The target is a thioesterase domain-containing protein from Actinomycetes.

Target sequence: MGTRPDASAVVYAFGEAGTGAAAWKGFRAGLGEQAEVRAIRLPGRESRYNERPVSSVREHLDDLADDLAALVDGDERPYVLVGLCVGSLSAFELARFLTVRDGHRPGGLVVGQQRAPAELPGDAAPVHTYSKEEFRAWCEEYLRDRPQLATPATLDFFAPMLQADFSLVPTYRYAPSPLLSCAVTAVCDDEGAEYTRGWADITEGAFRLRCQADHVTVDSLIAPTVDQIAQQGRL

Starting binder sequence: MVEELIEEIFEEIKELFKELNEENEKPKPDKKFFDEDDDDDISELFDKLFDSAENAESPEEFIEGLKKLLKKLKEKVKK

Backbone model:
Amino acid sequence: MGTRPDASAVVYAFGEAGTGAAAWKGFRAGLGEQAEVRAIRLPGRESRYNERPVSSVREHLDDLADDLAALVDGDERPYVLVGLCVGSLSAFELARFLTVRDGHRPGGLVVGQQRAPAELPGDAAPVHTYSKEEFRAWCEEYLRDRPQLATPATLDFFAPMLQADFSLVPTYRYAPSPLLSCAVTAVCDDEGAEYTRGWADITEGAFRLRCQADHVTVDSLIAPTVDQIAQQGRL
Amino acid sequence: MVEELIEEIFEEIKELFKELNEENEKPKPDKKFFDEDDDDDISELFDKLFDSAENAESPEEFIEGLKKLLKKLKEKVKK
Repeated sequence: MGTRPDASAVVYAFGEAGTGAAAWKGFRAGLGEQAEVRAIRLPGRESRYNERPVSSVREHLDDLADDLAALVDGDERPYVLVGLCVGSLSAFELARFLTVRDGHRPGGLVVGQQRAPAELPGDAAPVHTYSKEEFRAWCEEYLRDRPQLATPATLDFFAPMLQADFSLVPTYRYAPSPLLSCAVTAVCDDEGAEYTRGWADITEGAFRLRCQADHVTVDSLIAPTVDQIAQQGRL
Repeated sequence: MVEELIEEIFEEIKELFKELNEENEKPKPDKKFFDEDDDDDISELFDKLFDSAENAESPEEFIEGLKKLLKKLKEKVKK
């Protein structure tokens, strides 16, 4: 798999808690030659494992915003940001940053399986304040349905990254403005529709909600992303 | 017990993975955005370890995955 410089669009992809850039391989294959996919690699995972993880949307912006701005300003192709779960929050705030500055604006935002920013729970567990032992205890309860991930040896290895990723919600501070101007598509399972409709409020552009019966994965985001790219190509 | 076996295998995996990462410099900004030619075996092994832990349906399946990863890690360290 190489870069796709002949693709007509670029996708910047932001993954769910515990994942990195490699989680997007199937998504990249599904887009084929329609887009060049640039998946985000955050500190504390993959080849950045020895770096201290970042643990808030503000820190994600501090790490990424200037580099992303330089990349999009250096590329005339339209681009779309795509986020899954908590990655949707960083994708949204980076899209907002890119929208309000002078430069190449995003053509679209796709978010998956994430409550709208205004619908985030006010009492989310404050995992960002937990000691190592408190976080491990929380994970044993929170991850009951994934018991192999919750084992002590496994958590010792992944906990700094997981604690950082789970800290995104309790530390996130949503402001209603500025709005995006691009189209936004939100994808959720049927149970999430109530809490996902609020994504319509973060853009002046078109909004589409797509619900599905099954759990939303990176593969679920292929078709919505193709649709967003197709809208860009209608000049 | 099964718990002790998982712990023993994972500690060996952890030690080898740390050894593979100890000589890495902090990634430059252009490494923050994956390109398709990312040939970083360390990243791939890390993600497979996480996937195995997240998706294994039984302790036996997890142990099998850990042993496969351990074998791959041992091969990488010998390079």

All structures and binding changes described here are computed predictions, not experimental observations.

## Step 1: F34V+L49Y

Judged against the starting design, F34V+L49Y confers diminished predicted binding. In the binder's loop, V34 keeps the backbone hydrogen bond to target A39 but trades side-chain contact with R28 for R41. On helix 2, L49 lies against target F157 and F158, whereas Y49 reaches only F158. Thinner hydrophobic cover may be the cost, though neither swap is tested alone. The starting design remains the incumbent.

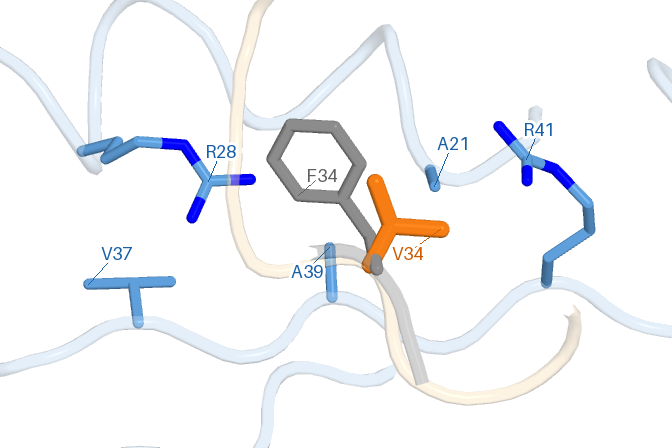
F34V beside target A21, R28, A39 and R41, with the old side chain gray, the new one orange and target residues blue. Dashes in these pictures mark polar contacts in a single prediction; only those that persist from model to model count as bonds in the text.

## Step 2: K31Q+E54D

What K31Q+E54D does, basically, is leave predicted binding as it was. In the loop, Q31 loses the backbone hydrogen bond to target R41. On helix 2, the shorter D54 gives up packing against target R146 but keeps the salt bridge, so either acid seems to serve. The incumbent stays.

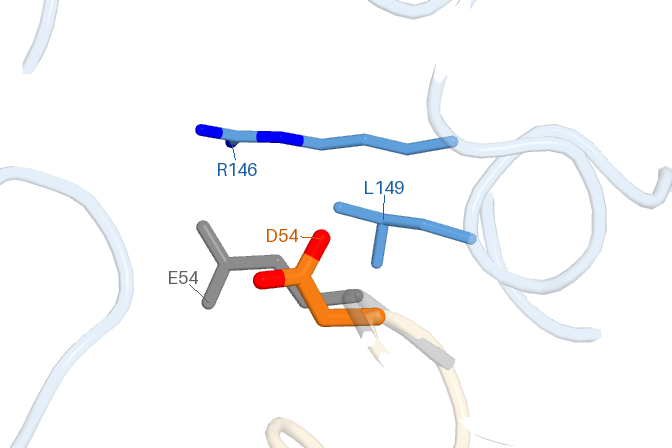
E54D with target R146 and L149.

## Step 3: E22I+D38I

It seems from the model that E22I+D38I binds about as strongly as the incumbent. Binder E22, on helix 1, only grazes target N50, while loop residue D38 forms a salt bridge with target R41. Neither isoleucine finds a lasting partner, which suggests that this bridge is dispensable. Neither swap is kept.

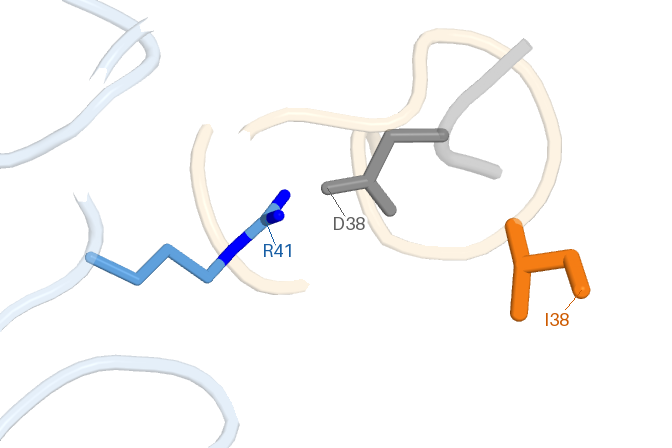
D38I with target R41.

## Step 4: D38K+E54D

Scoring D38K+E54D suggests essentially unchanged binding. Reversing the charge at binder position 38 breaks the bridge to target R41, but the neighboring D39 takes it over, and D54 again pairs with target R146. A run of acidic loop residues can apparently cover for the loss of one. The incumbent holds.

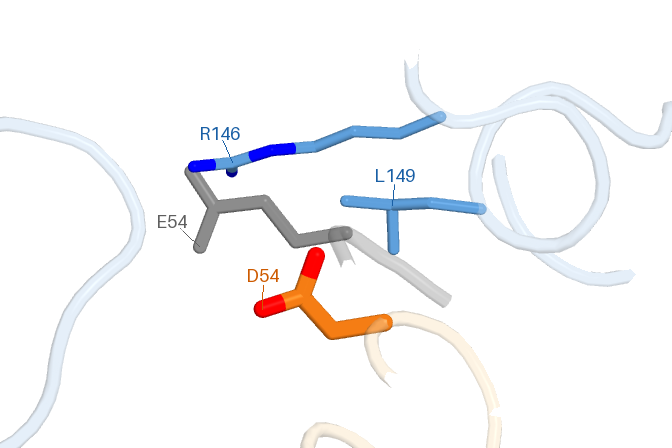
E54D beside target R146 and L149.

## Step 5: D38W+F62N

Judged against the incumbent, D38W+F62N is predicted to weaken binding. W38 loses the bridge to target R41 and merely brushes S47. On helix 3, F62 rests against target Q148, but the small, polar N62 has no stable contact, and the binder shifts its pose. Since position 38 has tolerated other swaps, losing the F62 ring is the likelier cause, although the bulky tryptophan may contribute. Both are discarded.

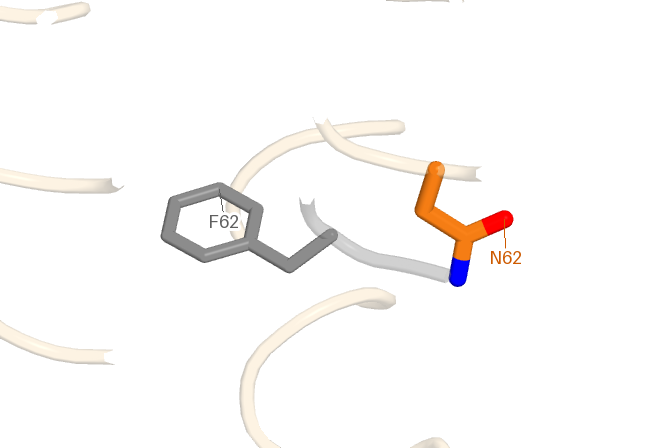
F62N, with the old binder laid onto the new pose and no target residue near enough to draw.

## Step 6: F10Q+S58L

What F10Q+S58L does is sharply reduce predicted binding. In the incumbent, F10 on helix 1 covers target A153, T154 and F157, while loop residue S58 hardly reaches target Q148. The variant cannot be placed reliably, so its contacts are unknown. A polar amide on that largely hydrophobic patch is a plausible cause, but S58L is not cleared. The incumbent stays.

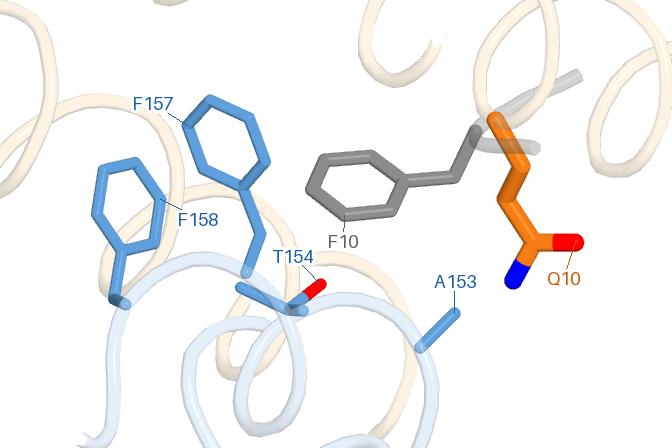
F10Q, with the variant laid onto the earlier design's pose, near target A153, T154, F157 and F158.

## Step 7: D30N+D47H

It seems that the D30N+D47H variant binds more strongly than the incumbent in the model. In the loop, D30 has no regular partner, whereas N30 touches target M1. On helix 2, H47 extends the aspartate's contact with target A22 to A23. A ring plausibly suits these alanines better than a carboxylate does, but the two swaps' contributions cannot be separated. This variant becomes the incumbent.

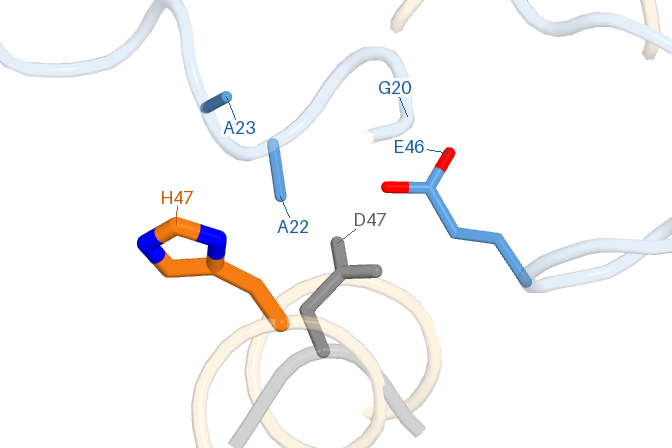
D47H with target G20, A22, A23 and E46.

## Step 8: N21D+F46Y

Scoring N21D+F46Y suggests little change in binding. On helix 1, D21 exchanges a hydrogen bond to the backbone of target E46 for contact with N50. On helix 2, Y46 sits much as the phenylalanine does, among target R45, E46, Y49, F157 and F158, but loses M161. This partly polar site appears to accept either ring. The swaps are not carried forward.

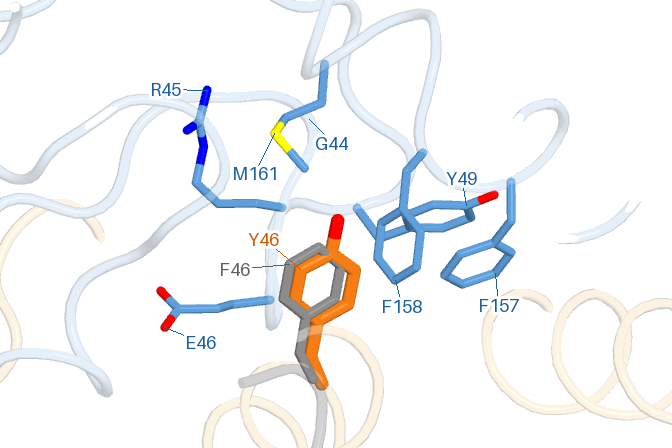
F46Y among target R45, E46, Y49, F157, F158 and M161.

## Step 9: N30M+S43Y

Judged against the incumbent, N30M+S43Y confers no real change in predicted binding. Binder M30 leaves target M1 for R38 and L71. On helix 2, Y43 gives up the serine's hydrogen bond to target R41 and makes one to S47. The pose shifts, and gains and losses may simply cancel. The incumbent remains.

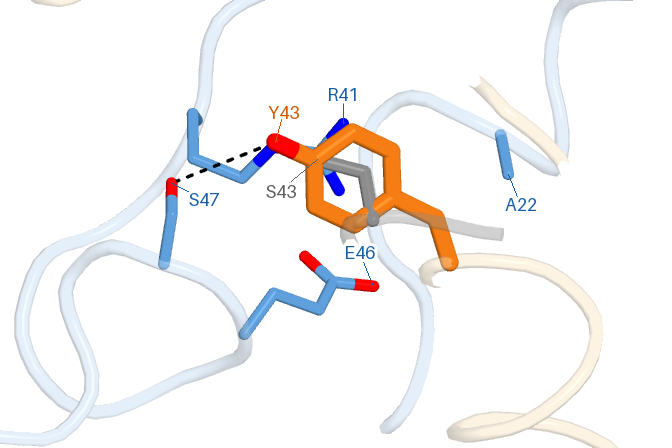
S43Y with target A22, R41, E46 and S47.

## Step 10: E7K

What E7K does, basically, is leave modelled binding where it was. On helix 1, E7 leans on target A153, which K7 scarcely reaches. The glutamate has no salt bridge to the target to lose, which may be why reversing its charge matters so little. The swap is not kept.

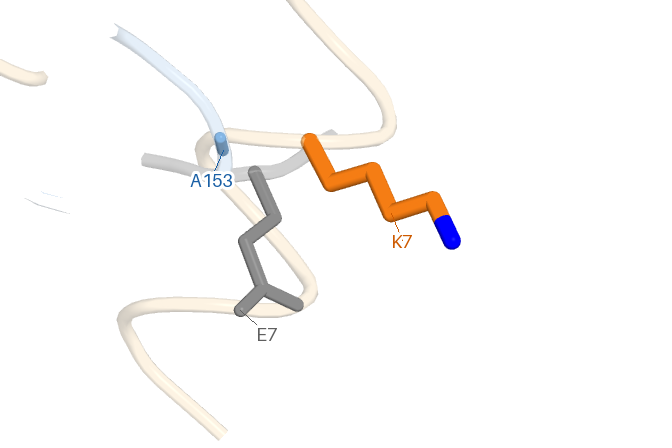
E7K beside target A153.

## Step 11: K14M+A53Y

The K14M+A53Y variant is predicted to bind less strongly than the incumbent. On helix 1, M14 touches target F157 just as the lysine does. On helix 2, A53 sits close against target L149, with a hydrogen bond between their backbones. Y53 still bonds to the L149 backbone and reaches T154 and F158, but binder F46 loses target F158 and binder F50 loses L149. The added ring may be crowding out better contacts, and the pair is dropped.

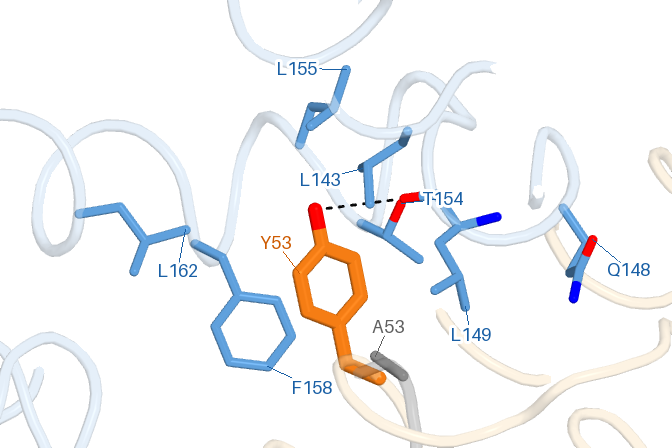
A53Y with target Q148, L149, T154, F158 and L162.

## Step 12: D39F+F62W

Scoring D39F+F62W suggests poorer binding. In the loop, F39 replaces a salt bridge to target R41 and a hydrogen bond to S47 with packing against A22 and K25. On helix 3, W62 spreads from target Q148 to T151 and T154. Meanwhile, binder F50 loses target G18 and L162, and binder A53 loses its backbone bond to L149. The extra bulk may unseat helix 2, so more local contact need not help. The incumbent stays.

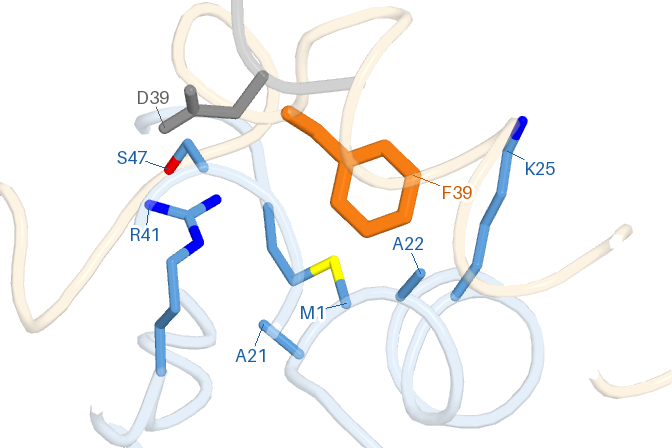
D39F with target A22, K25, R41 and S47.

## Step 13: N21S+F33I

Judged against the incumbent, N21S+F33I confers no appreciable change in expected binding. Binder S21 preserves the hydrogen bond to the backbone of target E46. In the loop, I33 loses the ring's contacts with target Y12, I40 and L64, but keeps L71 and the backbone bond to R41, and adds R38. The contacts do not explain why so much lost packing costs so little. Neither swap is kept.

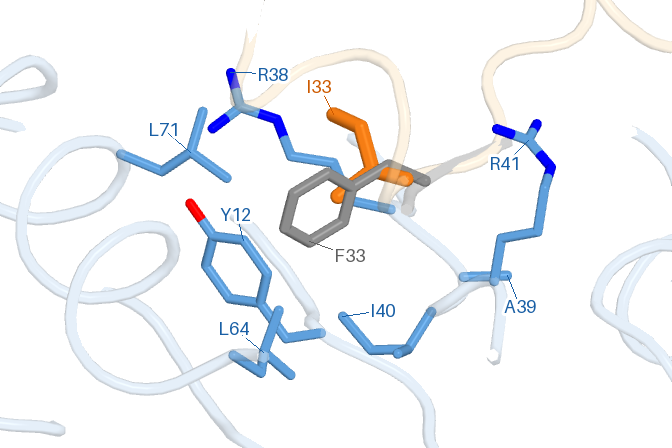
F33I among target Y12, R38, I40, R41, L64 and L71.

## Step 14: S43D

What S43D does is boost predicted binding. On helix 2, the serine's hydrogen bond to target R41 becomes a salt bridge, and the aspartate also hydrogen-bonds to target S47, including its backbone. Binder D39 lets go of R41. A short carboxylate seems to fit this cluster of donors well enough to outweigh the nearby negative charge of target E46. Because the swap comes alone, the gain belongs to it, and it joins the incumbent.

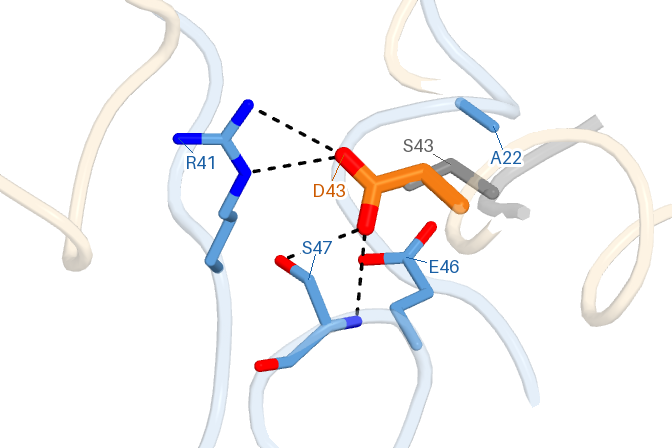
S43D with target A22, R41, E46 and S47.

## Step 15: K14V+F50I

It seems from the model that K14V+F50I binds less strongly than the incumbent. Binder V14 still touches target F157. On helix 2, F50 fills a hydrophobic hollow formed by target G18, L149, F158, M161 and L162, of which I50 reaches only F158. The underfilled hollow is the likely cause, though the swaps are tested together. Both are dropped.

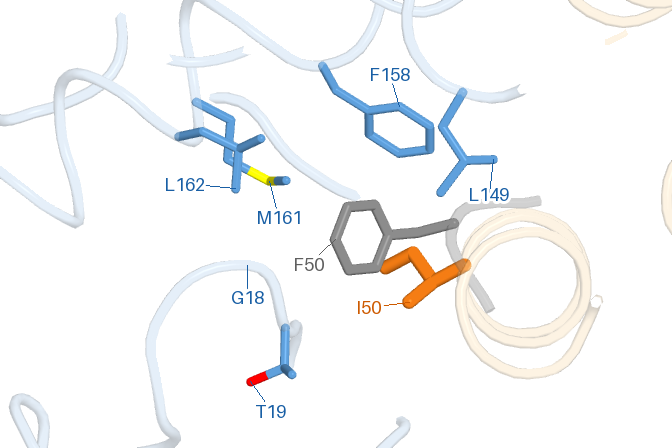
F50I with target G18, L149, F158, M161 and L162.

## Step 16: F34Q+D39R

Scoring F34Q+D39R suggests better binding. In the loop, Q34 retains the contact with target A21 and the backbone bond to A39, and adds packing against R41 and hydrogen bonds to R28. Binder R39 turns a salt bridge with target K25 into a meeting of like charges, which looks unfavorable by itself. The glutamine, whose amide can pair with arginine as phenylalanine and valine side chains cannot, is the more plausible source of the gain, but it is not isolated. Both swaps enter the incumbent.

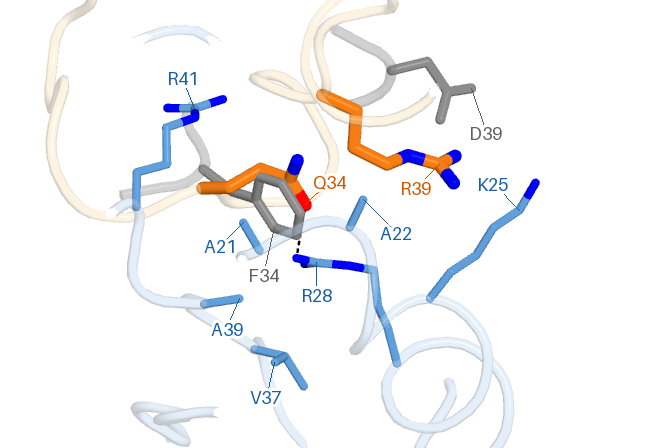
F34Q+D39R with target A21, K25, R28, A39 and R41.

## Step 17: F10Y+K31L

Judged against the incumbent, F10Y+K31L confers diminished predicted binding. On helix 1, Y10 gains a hydrogen bond to target T154 but loses F158. In the loop, L31 forfeits the lysine's salt bridge to target E51, its contact with R48 and its backbone bond to R41. Either change could be responsible, since the earlier K31Q variant was tolerated when K31 had no such bridge. The incumbent stands.

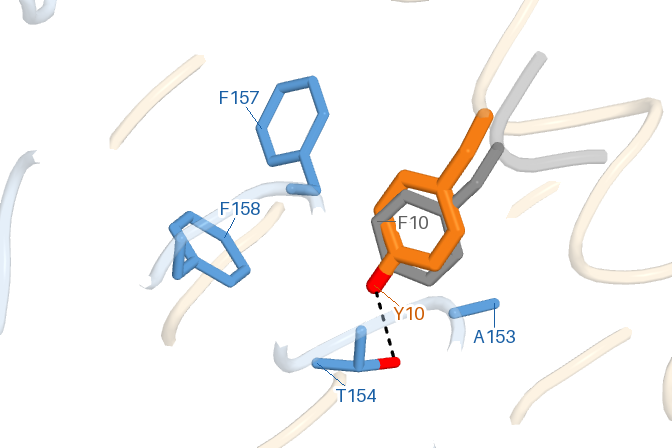
F10Y with target A153, T154, F157 and F158.

## What the target wants

The best design is the incumbent from step 16, carrying D30N+F34Q+D39R+S43D+D47H. Its modelled interface is confident, and it is predicted to bind far better than the start.

Final binder sequence: MVEELIEEIFEEIKELFKELNEENEKPKPNKKFQDEDDRDDIDELFHKLFDSAENAESPEEFIEGLKKLLKKLKEKVKK

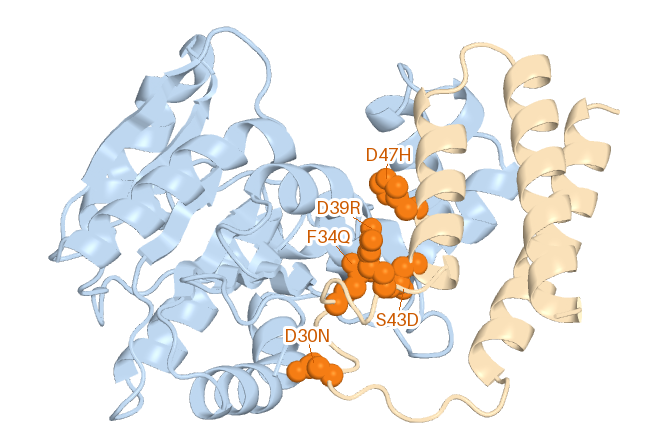
The final complex, with the target pale blue, the binder pale orange and side chains that differ from the start as orange spheres.

The predictions favor hydrophobic cover for the target surface around L149, F157, F158 and M161. Binder F10, F46, L49 and F50 supply it, with a small A53 beside them and F62 against target Q148. Tyrosine appears acceptable at 46. Variants with more polar residues at 10, 49 or 62, a smaller one at 50, or larger ones at 53 or 62 all fare worse, although each carries a second swap.

Around target R41, S47 and R28, the predictions favor well-placed polar groups. Aspartate at binder position 43 has the clearest support, while Q34 and H47 each come from an improving pair. Binder K32 bridges to target D63 and D67 but is never varied, and either acid at 54 pairs with target R146. Positions 7, 21, 22 and 38 look permissive. The changes to avoid are those that thin the hydrophobic contact or add bulk that disturbs how helix 2 sits.